# Edits to an antibody Fv against a YwqK family antitoxin

A glutamate sits on a strand of the target, a bacterial YwqK family antitoxin, among methionine, leucine and aromatic side chains. It offers a binder a charged partner in otherwise nonpolar surroundings.

Target sequence: MKNICVIFIIFLVTSCNEKESQLTGKADVKSIDNDVKKYVPKVGAVNASTMDLNPEGLFCLKGSDIPYTGKTFSLWPNGNIEAEGNMKNGRPDGLVSMWYETGEKAGEGAYKNNQRDGLVIEWHKNGQKKMEQMFKDGKLLSEKFWNNKGESVQNYDETEK

Starting Fv, heavy and light chains: VH: EVQLVESGAEVKKPGSSVKVSCKASGYTFNNHFMHWVRQAPGQGLEWMGGIVPISGTAYYAQKFQGRVTITADESTSTAYMELSSLRSEDTAVYYCAREYYRGPFGMDVWGQGTTVTVSS VL: QSALTQPASVSGSLGQSVTISCTGTSSDVGNYQYFSWYQQHPGKAPNLMIYEDDRLSGVSNRFSGSKSGNTASLTISGLQAEDEADYYCSSGNSKYQIVFGGGTKLTVL

Backbone model:
């Protein structure tokens, strides 16, 4: 099953983690799990689920009004890596990478001042390219689409056929 | 092709609830946030909330927090919006709308709209 | 009151150009991003025309979007009778609150 929220919305919004918390009757610590590959965060990286927004709408560490600058990550409910990136003054900055719940690379792109900049790539679960976009100063310059057989298609919805 | 088909028109009394359905077809339901937007007669568009179908996480406009419940059923590719404690000012056309693939807050496919009339 | 201000109406003659503005309040400008423009004909659902500066597939190149400072603009060139409609801008913030402007009725003279 292809279970992707729009990749860039999840990284920008932390409320997916509140849904996990609200649905729980389950411990944060799962039972012994032989099938789940555990992600090891980069040194100093902060789980995006533990961040809050300050009154200006910028991401901060819990208990702080100071916008966060540093490495970030987020996890799927099964503990697999969902996204990795960087924040600058509480906004996404630099390279962002994203993965499917099952562990395959799903996308990557760069941000500059909370805007897309440069190449954005999405992949199908099977590793074939799905979409390629070029941005400059937040403006889309070009895009290409492929279905999961590697065939060029004309729009985003055709990538899923 | 890509379609959102909403449930039929409703006439409701003040104080009751309404639940509008929105059945999606022609795309992968889980891959797109689903929004709910209403429009009172002669008025503008007003965002009510939306849902991430894969996680079931819902977001609500502050004005509607506590009165609106948005849910999704992946197995039927259907989103639902329930508005409670209805009043005459809730008379409106209620739309579901799919989030655009290029990023947040854009709504590229809309349902035909569901007219809800709240009569005193 | 919407955080996005649009003129209530604009008009233009056949073949001319018209621009519709969408201005955030100074207190809200830094919080709202990802501007969109919708066209709505009477009795119909809104239709997404512009996302940021980019036209959706199938939208005439007579429609263009731009942003300068705290104002997004929709420009329609070569006005045609069918362009007569209501036009809405929208945007959202990092708290996932989405707002629409109040709407602009375009009259083609």
């Amino acid at each position: 099953m292809k279970n992707i929220c729009v990749i860039f919305i999840i990284f920008l919004v932390t409320s997916c983690n509140e849904k996990e918390s609200q649905l729980t009757g389950k411990a944060d610590v799962k039972s012994i799990d032989n099938d789940v590959k555990k992600y090891v965060p980069k040194v100093g990286a902060v789980n995006a689920s533990t961040m809050d927004l300050n009154p200006e709408g910028l991401f901060c560490l819990k208990g702080s009004d100071i916008p966060y600058t540093g490495k970030t990550f987020s996890l799927w409910p099964n503990g697999n890596i969902e996204a990795e990136g960087n924040m600058k003054n509480g906004r996404p900055d630099g390279l962002v990478s994203m993965w499917y719940e099952t562990g395959e690379k799903a996308g990557e792109g760069a941000y500059k001042n909370n805007q897309r900049d440069g190449l954005v790539i999405e992949w199908h679960k099977n590793g074939q390219k799905k979409m390629e976009q070029m941005f400059k100063d937040g403006k889309l310059l070009s895009e290409k689409f492929w279905n999961n057989k590697g065939e060029s298609v004309q729009n985003y919805d055709e990538t899923e056929k | 092709e890509v379609q959102l088909v909403e449930s039929g028109a409703e006439v409701k009394k003040p104080g009751s609830s309404v639940k509008v359905s929105c059945k999606a077809s022609g795309y992968t339901f889980n891959n797109h946030f689903m929004h709910w937007v209403r429009q009172a007669p002669g008025q503008g568009l007003e965002w009510m909330g939306g849902i991430v179908p894969i996680s079931g996480t819902a977001y609500y406009a502050q004005k509607f927090q506590g009165r609106v419940t948005i849910t999704a059923d992946e197995s039927t590719s259907t989103a639902y919006m329930e508005l409670s404690s209805l009043r005459s000012e809730d008379t409106a056309v209620y739309y579901c709308a799919r989030e655009y693939y290029r990023g947040p807050f854009g709504m590229d496919v809309w349902g035909q709209g569901t007219t809800v009339t709240v009569s005193s | 009151q919407s955080a996005l201000t649009q003129p209530a109406s604009v008009s233009g003659s056949l073949g001319q150009s018209v621009t519709i503005s969408c201005t955030g309040t100074s207190s809200d400008v830094g919080n709202y991003q990802y501007f969109s423009w919708y066209q709505q004909h009477p009795g119909k659902a809104p239709n997404l025309m512009i996302y940021e500066d980019d036209r959706l597939s199938g939208v005439s190149n007579r429609f263009s979007g731009s942003k300068s400072g705290n104002t997004a603009s929709l420009t329609i060139s070569g006005l045609q009778a069918e362009d007569e409609a209501d036009y809405y801008c929208s945007s959202g913030n990092s708290k996932y609150q989405i707002v629409f402007g109040g709407g602009t009725k375009l009259t083609v003279l």

All structures and binding outcomes here are computed predictions, not measurements. Numbering runs sequentially along each chain rather than by an antibody scheme. Each design is compared with the reference, the best design up to that point.

At the start, heavy-chain Tyr101 and Arg102 in CDR-H3 meet that glutamate, target Glu143. Heavy-chain Arg98 pairs with Asp157 on a target helix, while heavy-chain Thr28 and Asn31 hydrogen-bond to target Glu160.

## Heavy-chain Arg102Asp

With Arg102Asp, predicted binding deteriorates sharply against the reference. The arginine lies against target Leu140 and forms a salt bridge with Glu143, whereas the aspartate design cannot be placed reliably. A shorter, negative side chain probably gives up the packing and repels the glutamate. Arg102 stays.

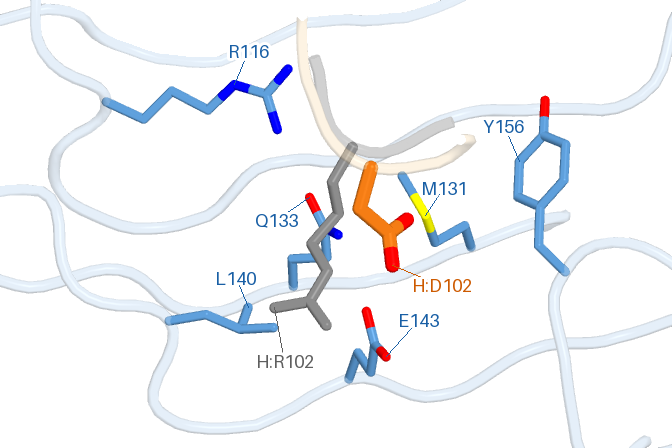
Heavy-chain Arg102Asp laid onto the reference pose, with the old side chain gray, the new one orange and target residues, including Leu140 and Glu143, blue. In every panel, a dashed line is a polar contact in that particular model; the description keeps to bonds found in a majority of the models.

## Heavy-chain Tyr101Val

The design carrying Tyr101Val is predicted to bind far less well than the reference. Tyrosine nestles against target Met131, Phe145 and Tyr156 and hydrogen-bonds to Glu143. Valine yields no dependable pose, plausibly because it is too short to span this patch and has no hydroxyl. Tyr101 stays.

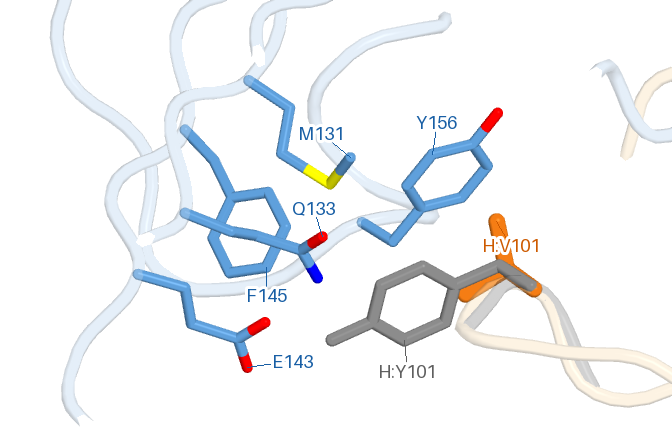
Heavy-chain Tyr101Val laid onto the reference pose, near target Met131, Glu143, Phe145 and Tyr156.

## Heavy-chain His32Arg

The predicted affinity of the His32Arg design increases. In CDR-H1, histidine only grazes target Tyr156, while arginine forms a salt bridge with Asp157. A longer, reliably positive side chain seems to suit this acidic helix, although the pose also moves and light-chain Tyr96 loses its packing with target Val13. This design becomes the reference.

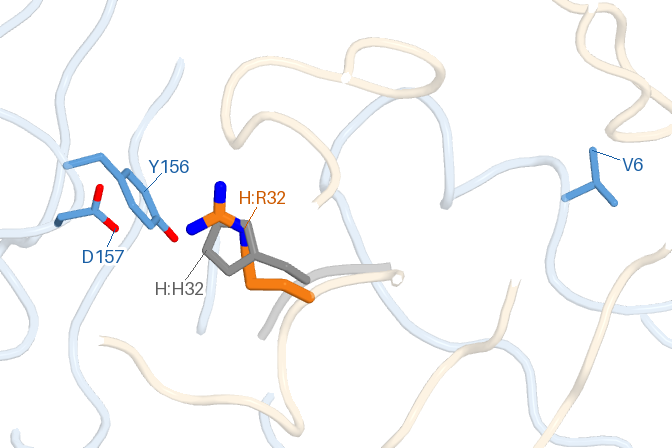
Heavy-chain His32Arg with target Val6, Tyr156 and Asp157.

## Heavy-chain Tyr101Asn

The Tyr101Asn design is dropped, with far weaker predicted binding. No trustworthy pose emerges to replace tyrosine's contacts with target Met131, Glu143, Phe145 and Tyr156. Asparagine can hydrogen-bond and valine is nonpolar, yet neither substitutes, which suggests that the ring's reach and broad surface matter.

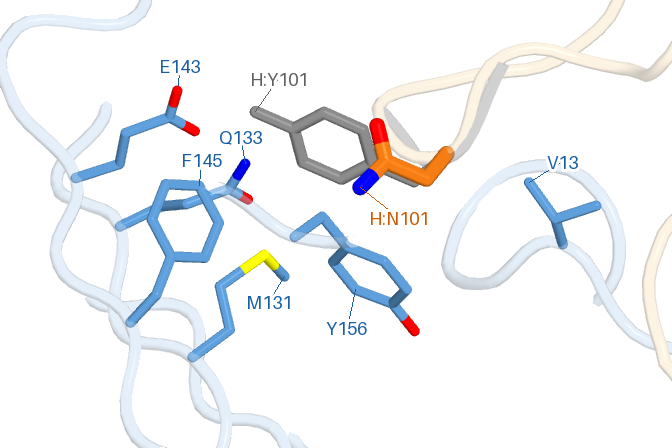
Heavy-chain Tyr101Asn laid onto the reference pose, near target Met131, Glu143, Phe145 and Tyr156.

## Light-chain Asn31Met

Were the binder to take on Asn31Met, the expected result would be little change in binding. Both side chains merely brush target Arg91 from CDR-L1. The pose shifts, but methionine apparently finds no nonpolar surface to settle on, and the reference stands.

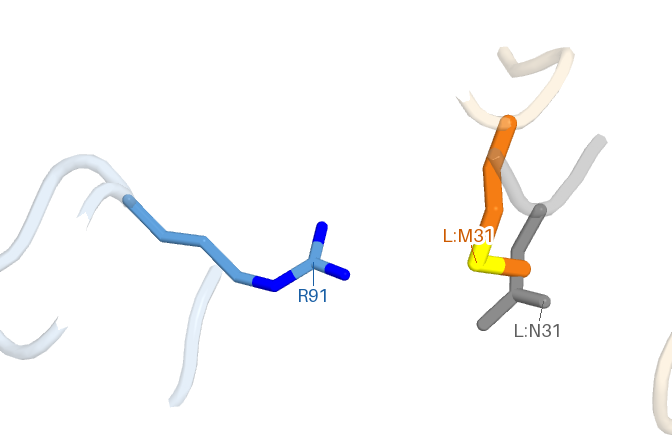
Light-chain Asn31Met with target Arg91.

## Light-chain Gly30Lys

The prediction is that Gly30Lys leaves binding about the same. The CDR-L1 glycine skims target Pro55 and Glu56; in an altered pose, lysine skims Arg91 instead. The added charge gains no salt bridge, and the edit is set aside.

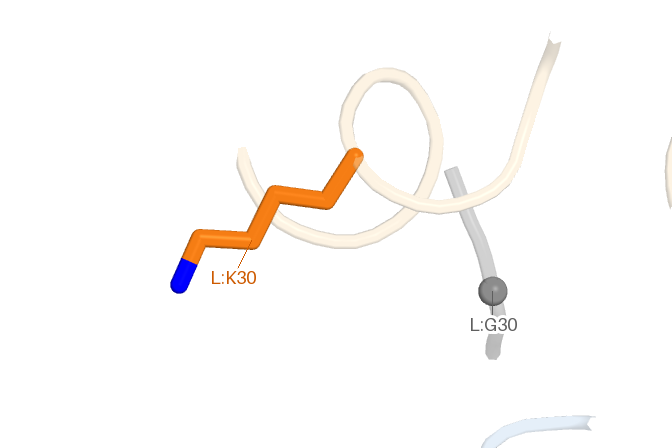
Light-chain Gly30Lys, with the reference binder laid onto the new pose and no target residue near enough to draw.

## Heavy-chain Tyr100Phe

With Tyr100Phe, computed binding holds steady. Neither ring keeps a stable contact with the target, so the hydroxyl appears dispensable at this CDR-H3 position. The pose adjusts and light-chain Tyr34 comes to rest on target Ile9, without evident benefit. The reference is unchanged.

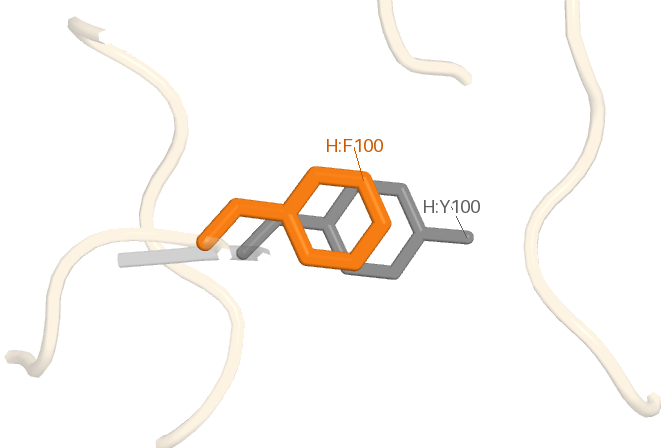
Heavy-chain Tyr100Phe, with no target residue near enough to draw.

## Light-chain Gln33Asn

The design carrying Gln33Asn roughly matches the reference in predicted binding. Shortening this CDR-L1 amide removes a faint contact with target Asn114. As the binder shifts, light-chain Asp54 gains a salt bridge with target Lys139, but no net advantage follows and the edit is not kept.

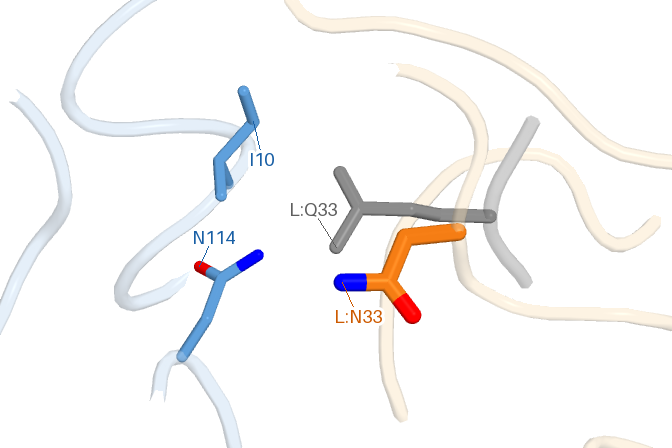
Light-chain Gln33Asn with target Ile10 and Asn114.

## Heavy-chain Arg98His

The predicted affinity of the Arg98His design falls steeply. Arginine forms a salt bridge with target Asp157, while histidine leaves the binder's placement uncertain. Shorter and mostly uncharged at neutral pH, it probably cannot sustain that pairing. Arg98 stays.

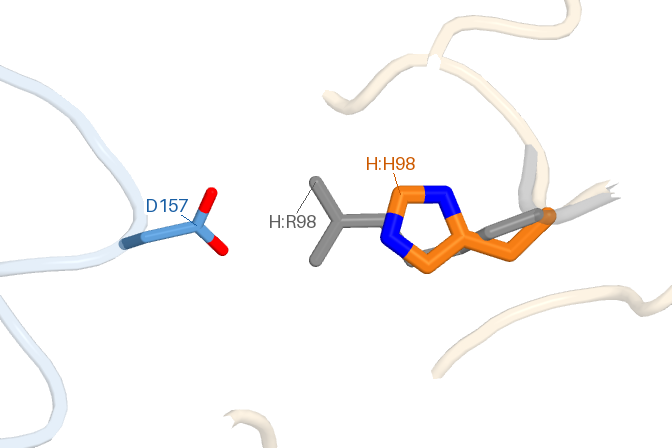
Heavy-chain Arg98His laid onto the reference pose, near target Asp157.

## Heavy-chain Ser55Leu

The Ser55Leu design brings no clear gain or loss in modelled binding. In CDR-H2, serine scarcely reaches target Lys19, whereas leucine packs against Trp76. The pose changes, and heavy-chain Arg32 loses its salt bridge with target Asp157. These effects may offset each other, and the reference stands.

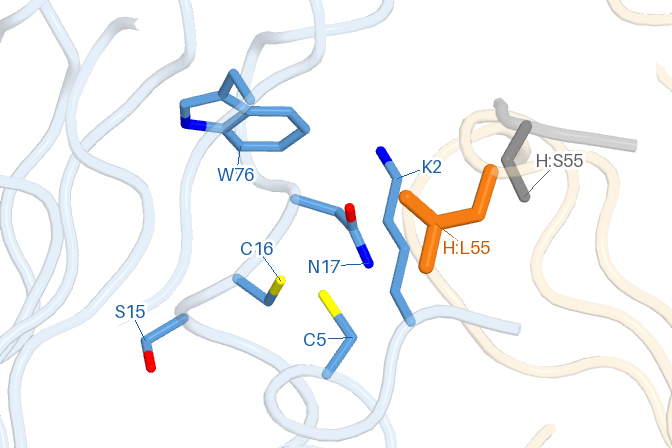
Heavy-chain Ser55Leu with target residues including Ser15 and Trp76.

## Heavy-chain Val52Pro

Were the binder to adopt Val52Pro, predicted binding would hardly change. This CDR-H2 position trades a marginal contact with target Cys16 for one with Asn17, suggesting a peripheral role. In the shifted pose, heavy-chain Asn31 hydrogen-bonds to target Glu160, as it does in the starting design. The edit is left out.

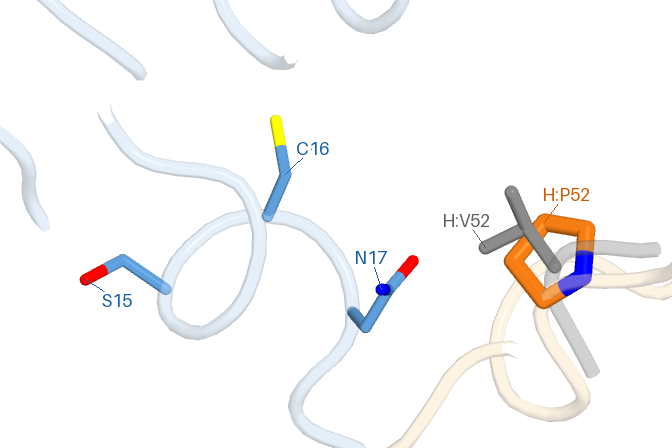
Heavy-chain Val52Pro with target Ser15, Cys16 and Asn17.

## Light-chain Tyr34Trp

The expectation is that Tyr34Trp leaves binding essentially unchanged. The larger CDR-L1 ring turns a glancing contact with target Ile10 into packing, and the pose moves. The contacts do not explain why this brings no gain. Tyr34 stays.

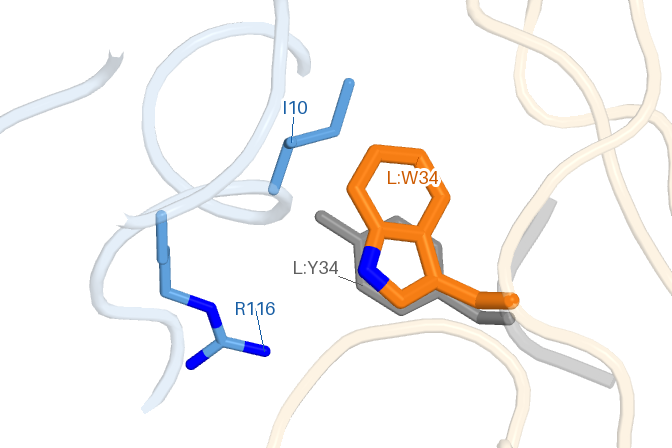
Light-chain Tyr34Trp with target Ile10 and Arg116.

## Light-chain Val29Ala

With Val29Ala, predicted binding remains level with the reference. Valine lightly touches the target loop at Pro55, Glu56 and Gly57, and alanine grazes only Pro55, so trimming this CDR-L1 side chain seems to cost little in this pose. Elsewhere, heavy-chain Thr57 gains packing with target Lys2. The edit is not carried forward.

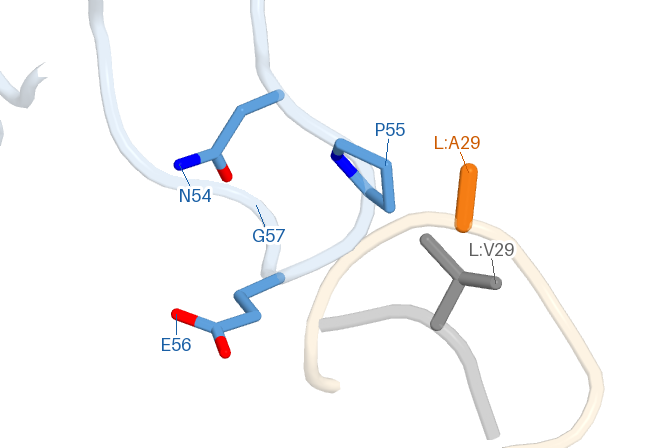
Light-chain Val29Ala with target Asn54, Pro55, Glu56 and Gly57.

## Heavy-chain Ser55Arg

The design carrying Ser55Arg far outperforms the reference in predicted binding, and replaces it. Where serine hardly meets target Lys19, arginine lies along Ser15 and Trp76 and forms a salt bridge with Glu82. The pose shifts, so that light-chain Val29 packs against target Leu53 and light-chain Gly30 makes a backbone-to-backbone hydrogen bond with target Pro55. Heavy-chain Arg32 loses its salt bridge with target Asp157.

Leucine at this position also reaches target Trp76 and gives up the same bridge, without a predicted gain. The difference therefore probably lies in arginine's pairing with Glu82, its wider packing and the accompanying light-chain contacts, whose shares cannot be separated.

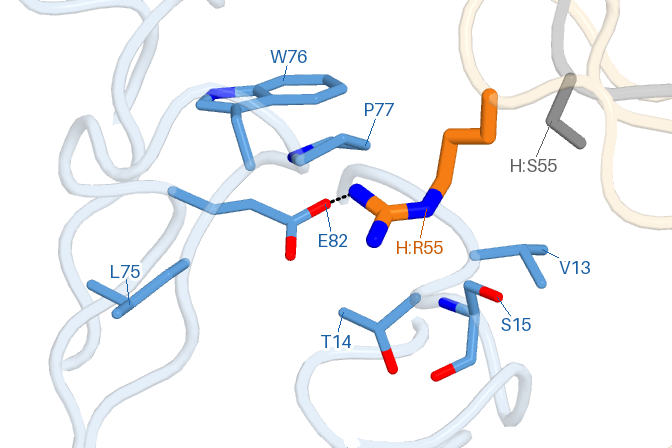
Heavy-chain Ser55Arg with target residues including Ser15, Trp76 and Glu82.

## Heavy-chain His32Arg with Ser55Arg

The best design overall carries these two edits. It is predicted to bind far better than the start, with a confidently modelled interface.

Final sequence: VH: EVQLVESGAEVKKPGSSVKVSCKASGYTFNNRFMHWVRQAPGQGLEWMGGIVPIRGTAYYAQKFQGRVTITADESTSTAYMELSSLRSEDTAVYYCAREYYRGPFGMDVWGQGTTVTVSS VL: QSALTQPASVSGSLGQSVTISCTGTSSDVGNYQYFSWYQQHPGKAPNLMIYEDDRLSGVSNRFSGSKSGNTASLTISGLQAEDEADYYCSSGNSKYQIVFGGGTKLTVL

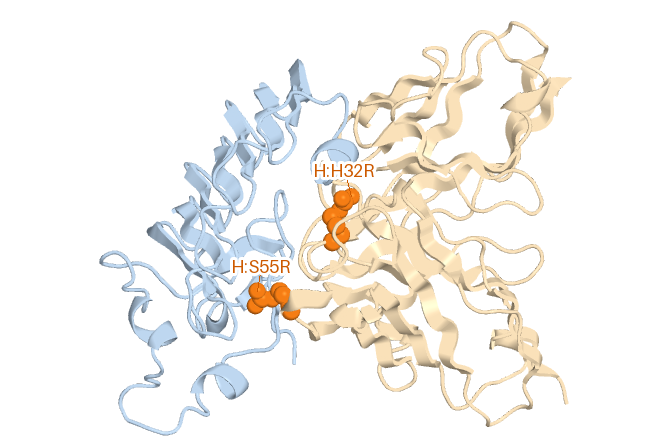
The whole final complex, with the target pale blue, the binder pale orange and the side chains from heavy-chain His32Arg and Ser55Arg as orange spheres.

## What this target wants from a binder

The predictions favor a large aromatic side chain at heavy-chain position 101, where tyrosine covers target Met131, Phe145 and Tyr156 and hydrogen-bonds to Glu143. They also favor long, positive side chains facing the target's acids: heavy-chain Arg98 at Asp157, Arg102 at Glu143, and Arg55 at Glu82 beside target Trp76. Heavy-chain Arg32 is favored when introduced, but its salt bridge is absent from the final pose, so its continuing value is uncertain.

The edits to avoid are charge reversal at heavy-chain position 102, small side chains at 101 and histidine at 98. The substitutions tried in CDR-L1 and at heavy-chain positions 52 and 100 are tolerated, but offer no predicted gain in binding.